# Fitting a nanobody to an ASCH domain

How does a binder grip a surface that mixes greasy side chains, charged groups and exposed backbone? Covering the greasy parts is favorable, but polar groups that lose their water need new partners. The target here, an ASCH domain-containing protein from Nostocales, poses this problem across a helix and a neighboring loop.

Target sequence: MKALSVRQPWAWAIIYALKNVENRGWPIHYRGDILIHAAKTCTKKEYQVAEEFGHCMGVVIPELISLRRGQVIGIVTIVDCQFSQVASGWGMPGQYHWKLENPREITPIPYIGQLGIFEVPDDLVREAIAHNQI

Starting nanobody: QVQLQESGGGLVQPGGSLRLSCAASGLTIDRSLMSWYRQAPGKERELVATTAGGGLFIQYADSVKGRFTISRDNAKNTVSLQMNSLKPEDTAVYYCNLRTFRNRRIPDYWGQGTQVTVSS

Folding the sequences together gives this model.
């Protein structure tokens, strides 16, 4: 199943805080479900910068130590991709806005992330989904 | 009622400096994304700079990085843009923008704009 690595706390915000735009410097043509992988690396400074932005969006960000990292944490659906010079909601100016819908958590899957879009074995994903639904 | 009032625009020679200011009323900016945008004739409005909250989150357009500095004064409820080493291509109407979480929404507020002209 396709996966995308996202740095914390942004990965958390996609799954739990209705962050419905992923900002990238490159467009995506894929449409459908994608796994959200929380990247392993997150510095205290990166966390504090993102916390400031989250507060402006009305979101209370969990403490850094409580955020999952190096794991697949959920599934979201990519429904559109548009470039915008102007901010809109979670969308940052001058970037491709990957429009996201239907965020849902799964039982976390420890996994080494990669740059860009990568694959996670389907049997691991089915097991994590089945466990969460039961 | 939220209002944004820009000031500091004008005519300046290439290599000169200007300082734009944006005063907000109707809410405090300490939990807001404050931005400067610009629009030249016949072009789309584009980001110049953005700052959030306590000022740790800062973003600049590549075309102004190193020449422009965004700053905020939450006590005065203002955001400023120091523009140095100005070029003719910086000529545009500059707009202040405020985005914040309010009443379960994330509304945008815009100023009326201030003209910056860089010309001999």

All structures and outcomes here are computed rather than measured, so real binding may differ. Each design mutates the best sequence so far, called the parent. Numbering runs sequentially along each chain, without an antibody scheme, and residues belong to the nanobody unless labelled as the target's.

## CDR2 and CDR1 along the helix

The prediction for Leu56→Tyr is a large gain in binding. In CDR2, Leu56 rests against target Glu52 and hydrogen-bonds to it through its own backbone. Tyrosine keeps both interactions and also reaches target Gln48 and Val49, suggesting that the larger ring covers the helix better. Nearby, Leu33 picks up target Met57, Ala52 meets target Glu52, and Arg99 shifts its hydrogen bond from the backbone of target Gly89 to that of Gly91. Tyr56 is carried forward.

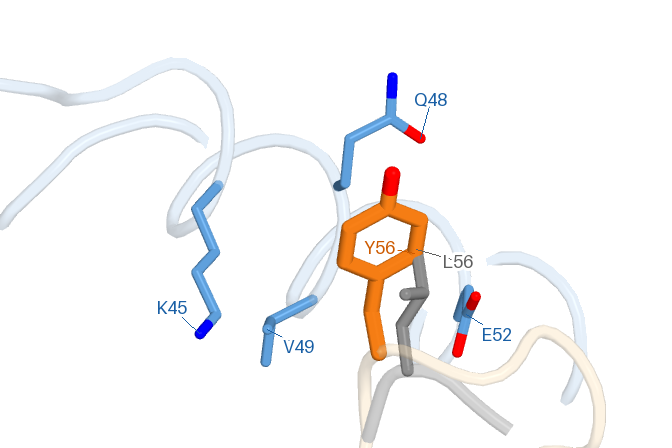
Leu56→Tyr, with the old side chain in gray, the new one in orange, and target Lys45, Gln48, Val49 and Glu52 in blue. These views use one predicted model apiece and draw its polar contacts as dashes; the text counts only contacts that most of the models share.

Bearing Leu33→Phe, the nanobody is predicted to bind less strongly. Either side chain at this CDR1 position lies against target Phe53, Cys56 and Met57, so the local contacts do not explain the decline. Elsewhere, hydrogen bonds rearrange, Ala52 loses target Glu52, and Ile106 loses target Gly89. The parent keeps Leu33.

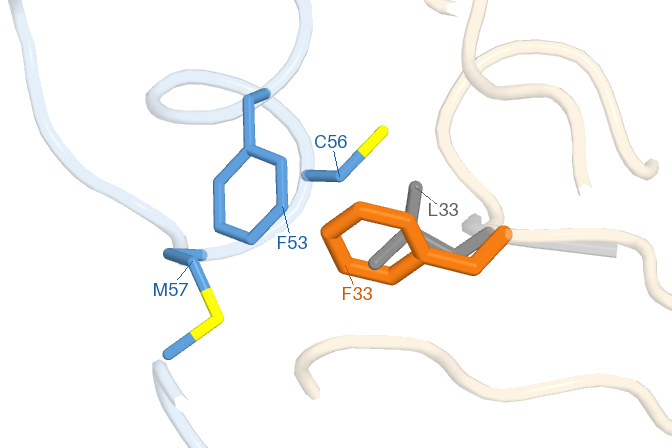
Leu33→Phe beside target Phe53, Cys56 and Met57.

## CDR3 at the target loop

For Asp108→Gln, computed affinity improves on the parent. Aspartate only grazes target Ala87, whereas glutamine hydrogen-bonds to that residue's backbone. The longer, neutral side chain can donate as well as accept hydrogen bonds, which probably suits an exposed stretch of main chain. Gln108 joins the parent.

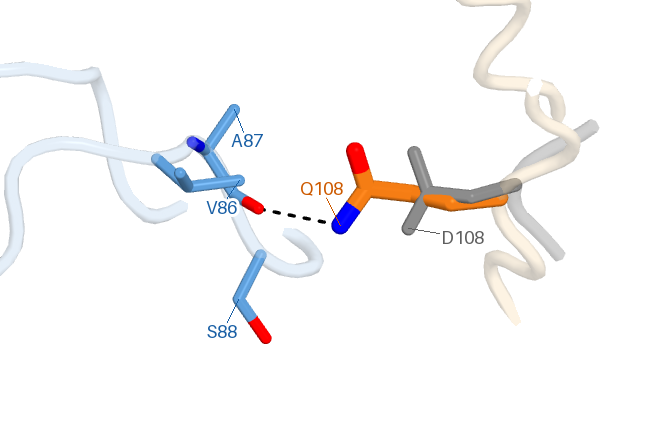
Asp108→Gln beside target Val86, Ala87 and Ser88.

## The CDR2 turn and its neighbors

Swap in Gly55→Asp/Phe57→Tyr/Arg99→Asn/Phe101→His and the expected result is a far weaker binder. In the parent, Gly55 brushes target Glu52, Phe57 covers target Val49, Phe53 and Met92, Arg99 bonds to the backbone of target Gly89, and Phe101 lies over target Met57 and Gly58. The variant cannot be placed reliably, so its contacts are unknown. Aspartate might repel target Glu52, but no mutation can be singled out. The parent stands.

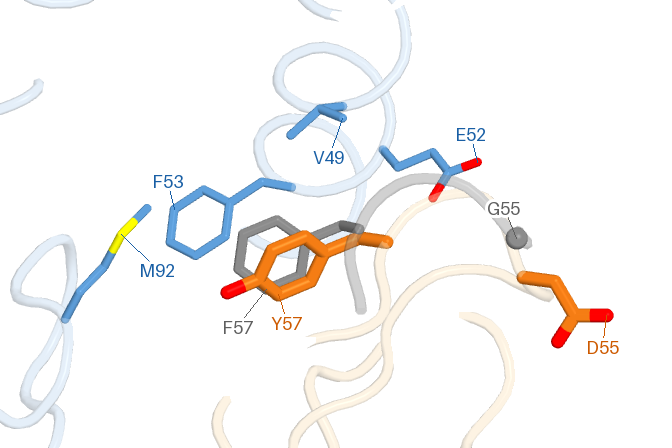
Phe57→Tyr and Gly55→Asp overlaid on the parent's pose, with target Val49, Glu52, Phe53 and Met92.

As a result of Gly54→Ala/Gly55→Pro/Phe57→Tyr/Gln108→Asp, predicted affinity falls sharply. Again no dependable pose emerges. Both glycines touch target Glu52 only lightly, but replacing them restricts the shapes the turn can adopt, and Asp108 reverses an earlier gain. Either effect could contribute, and the whole set is dropped.

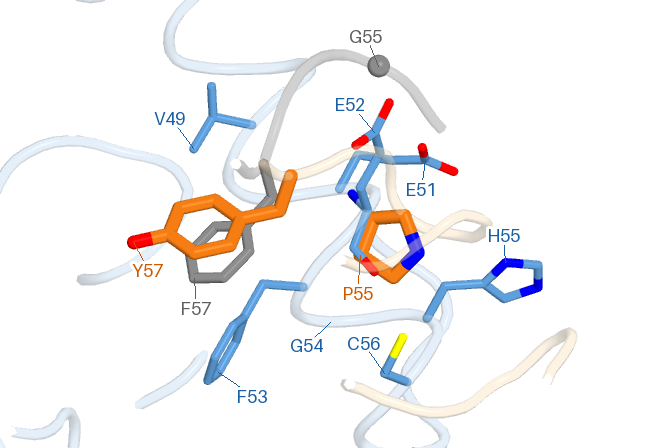
Phe57→Tyr and Gly55→Pro overlaid on the parent's pose, near target Val49, Glu52, Phe53 and Cys56.

Modelled engagement of the target by the Leu33→Phe/Gly55→Ile design strengthens. Phe33 retains leucine's partners, target Phe53, Cys56 and Met57, while residue 55 goes from a glancing contact to a backbone hydrogen bond with target Glu52. Since Phe33 alone is unfavorable in an earlier parent, Ile55 or the pairing may be responsible, though Ile55 is not tested separately. Both are carried forward.

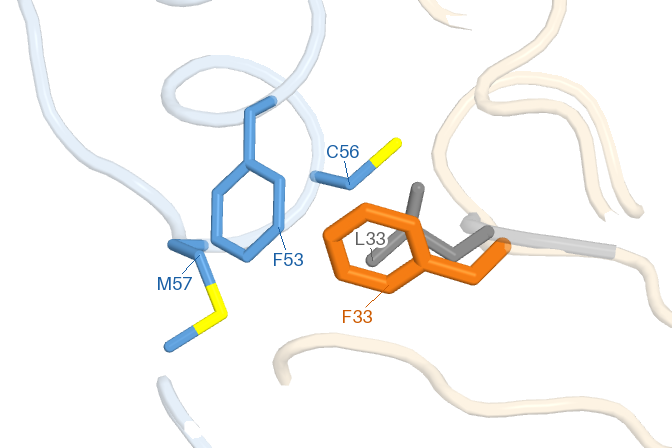
Leu33→Phe in the paired design, with target Phe53, Cys56 and Met57.

The prediction for Ala52→Met/Ile55→Gln is a large loss. Gln55 preserves the backbone bond to target Glu52. Met52 extends beyond alanine's contact with that glutamate to target Phe53 and Cys56, while Phe57 loses its hold on target Phe53. Methionine may be crowding out a useful neighbor, so new contacts need not mean a better fit. Neither mutation is kept.

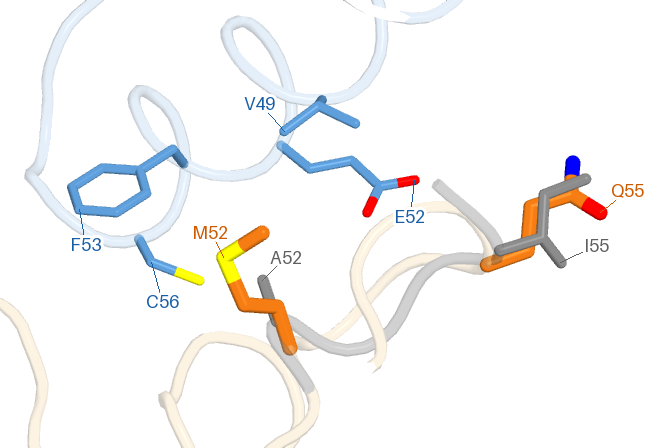
Ala52→Met/Ile55→Gln beside target Val49, Glu52, Phe53 and Cys56.

## Between the helix and the loop

Bearing Phe33→Tyr/Arg99→Tyr, the nanobody is expected to bind much less strongly. Residue 33 keeps target Phe53 but trades target Cys56 and Met57 for Ala87 and a hydrogen bond to the Gly89 backbone. Tyr99 bonds to target Gly89 as arginine does, but leans on target Ser88 and Gly89 instead of Ala87. Ile106 also loses target Met57. The added polar contact plausibly fails to repay the lost hydrophobic packing, and the parent is retained.

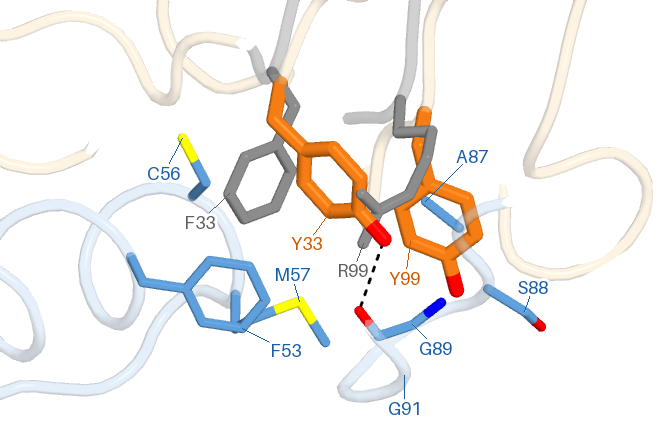
Phe33→Tyr/Arg99→Tyr among target Phe53, Cys56, Met57, Ala87, Ser88 and Gly89.

For Ile106→Phe, computed affinity shows little departure from the parent. Both side chains sit against target Met57 and Gly89, so this spot seems to accept either hydrophobic shape. Ile106 stays.

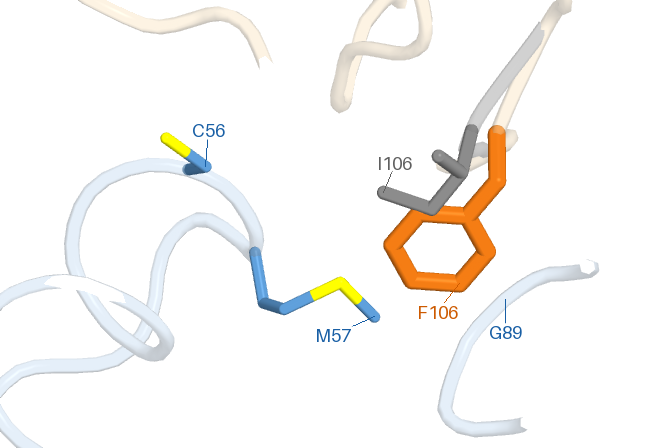
Ile106→Phe beside target Cys56, Met57 and Gly89.

## Across the three CDRs

Swap in Ile55→Arg and the design is predicted to bind much like its parent. A salt bridge to target Glu52 might seem likely, but arginine simply makes the same backbone hydrogen bond as isoleucine. A main-chain contact would explain why such different side chains perform alike. Ile55 remains.

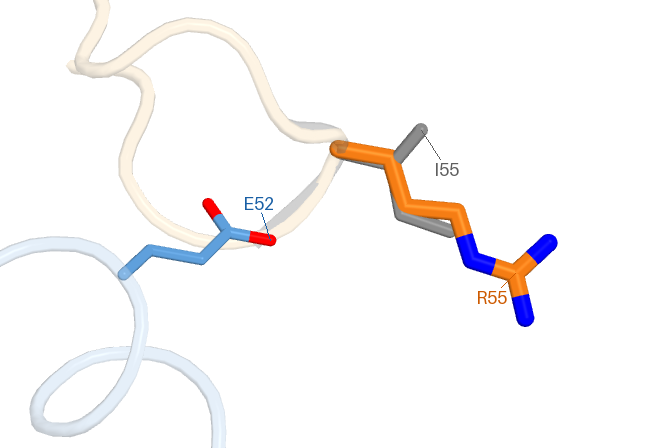
Ile55→Arg beside target Glu52.

With Asp30→Tyr/Tyr56→Phe/Gln59→Val/Ile106→Leu, modelled affinity drops steeply. In the parent, Asp30 has no lasting target contact, Tyr56 hydrogen-bonds to target Gln48, Gln59 skims target Met92 and Pro93, and Ile106 covers target Met57 and Gly89. Phenylalanine lacks tyrosine's hydrogen-bonding hydroxyl, but with several changes and no trustworthy pose, the cause is unresolved. The set is discarded.

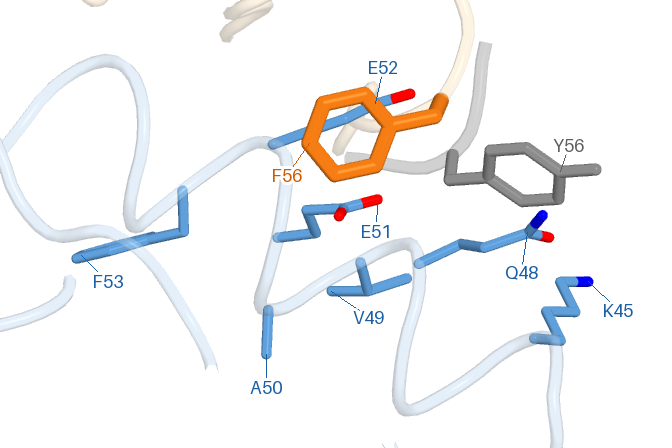
Tyr56→Phe overlaid on the parent's pose, near target Lys45, Gln48, Val49 and Glu52.

Predicted engagement by the Arg99→Val design wanes greatly. Arginine lies against target Ala87 and bonds to the backbone of target Gly89. Valine makes no persistent contact, and Gln108 loses its bond to target Ala87 as well. The short, branched side chain probably cannot reach the loop, and the parent keeps Arg99.

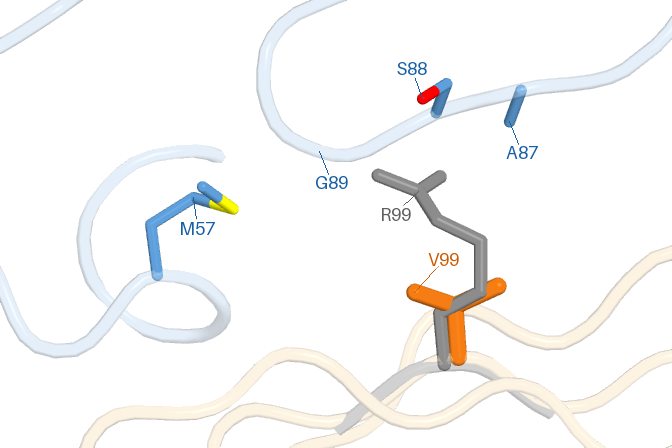
Arg99→Val beside target Met57, Ala87, Ser88 and Gly89.

The prediction for Asp30→Tyr alone is a large loss. Although Asp30 has no stable partner on the target, the mutant cannot be positioned with confidence. Contacts do not explain this, though an effect on the shape of CDR1 is possible. The mutation is rejected, and it could by itself account for the decline of the earlier set containing it.

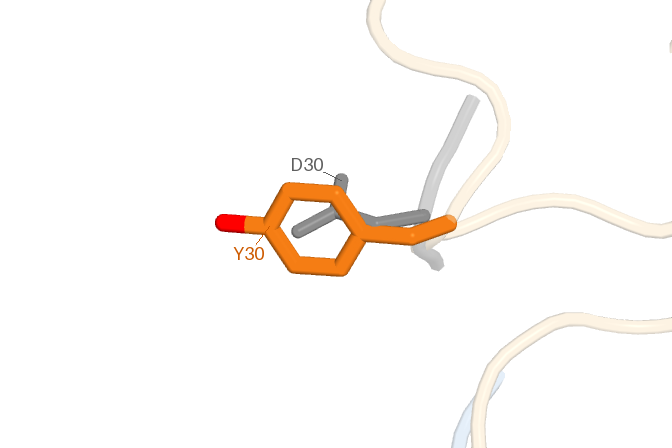
Asp30→Tyr overlaid on the parent's pose, with no target residue close enough to draw.

Bearing Phe57→Tyr/Arg99→Leu/Phe101→Lys/Ile106→Phe, the nanobody is predicted to bind more strongly. Tyr57 and Phe106 keep their predecessors' contacts. Leu99 gives up the bond to target Gly89 but, unlike valine, still reaches the loop at target Ala87 and Ser88. Lys101 replaces packing against target Met57 and Gly58 with a hydrogen bond to the backbone of that methionine, at a helix end where positive charge is often favorable. No single mutation can take the credit, and all four are carried forward.

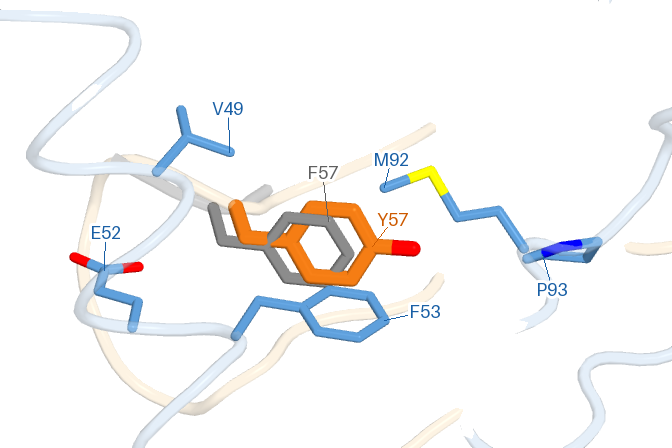
Phe57→Tyr beside target Val49, Glu52, Phe53, Met92 and Pro93.

For Arg31→Ile/Ala52→Asp/Gly54→Ala/Lys101→Trp, computed affinity falls far below the parent's. Before mutation, Arg31 leans on target His55, Ala52 and Gly54 adjoin target Glu52, and Lys101 bonds to target Met57. No reliable pose shows what replaces these contacts. Repulsion between Asp52 and the target's glutamate is one possible cause, and the parent is unchanged.

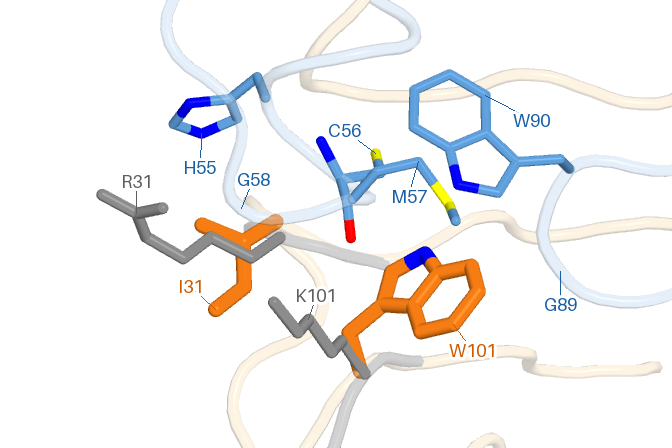
Lys101→Trp and Arg31→Ile overlaid on the parent's pose, near target His55, Met57, Gly58 and Trp90.

## The whole interface

The best design carries Leu33→Phe/Gly55→Ile/Leu56→Tyr/Phe57→Tyr/Arg99→Leu/Phe101→Lys/Ile106→Phe/Asp108→Gln. Its interface is modelled confidently, and it is predicted to bind far better than the starting nanobody.

Final sequence: QVQLQESGGGLVQPGGSLRLSCAASGLTIDRSFMSWYRQAPGKERELVATTAGGIYYIQYADSVKGRFTISRDNAKNTVSLQMNSLKPEDTAVYYCNLLTKRNRRFPQYWGQGTQVTVSS

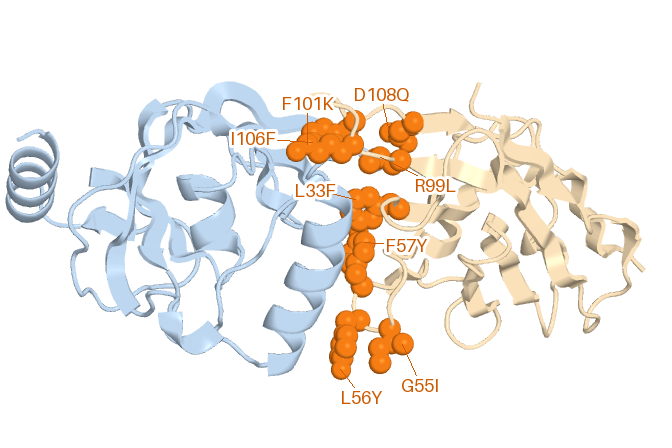
The final complex, with the target in pale blue, the nanobody in pale orange and the mutated side chains as orange spheres.

Along the helix, the predictions favor tyrosine at position 56, an aromatic ring at 57, and a CDR2 backbone that hydrogen-bonds to target Glu52, with isoleucine or arginine serving about equally at 55. They favor hydrophobic side chains at 33 and 106 over the patch formed by target Phe53, Cys56 and Met57, and they accommodate lysine at 101 by the helix end.

At the target loop, they favor glutamine at 108 and a side chain at 99 that reaches target Ala87, such as arginine or, in the final combination, leucine. Framework residues Tyr37, Leu47 and Trp110 complete the contact around target Val86 and Pro93.

The clearest things to avoid are valine at 99 and tyrosine at 30. Larger residues at 52, alanine at 54, aspartate or proline at 55, and paired tyrosines at 33 and 99 also look unfavorable, although that evidence comes only from combined mutations.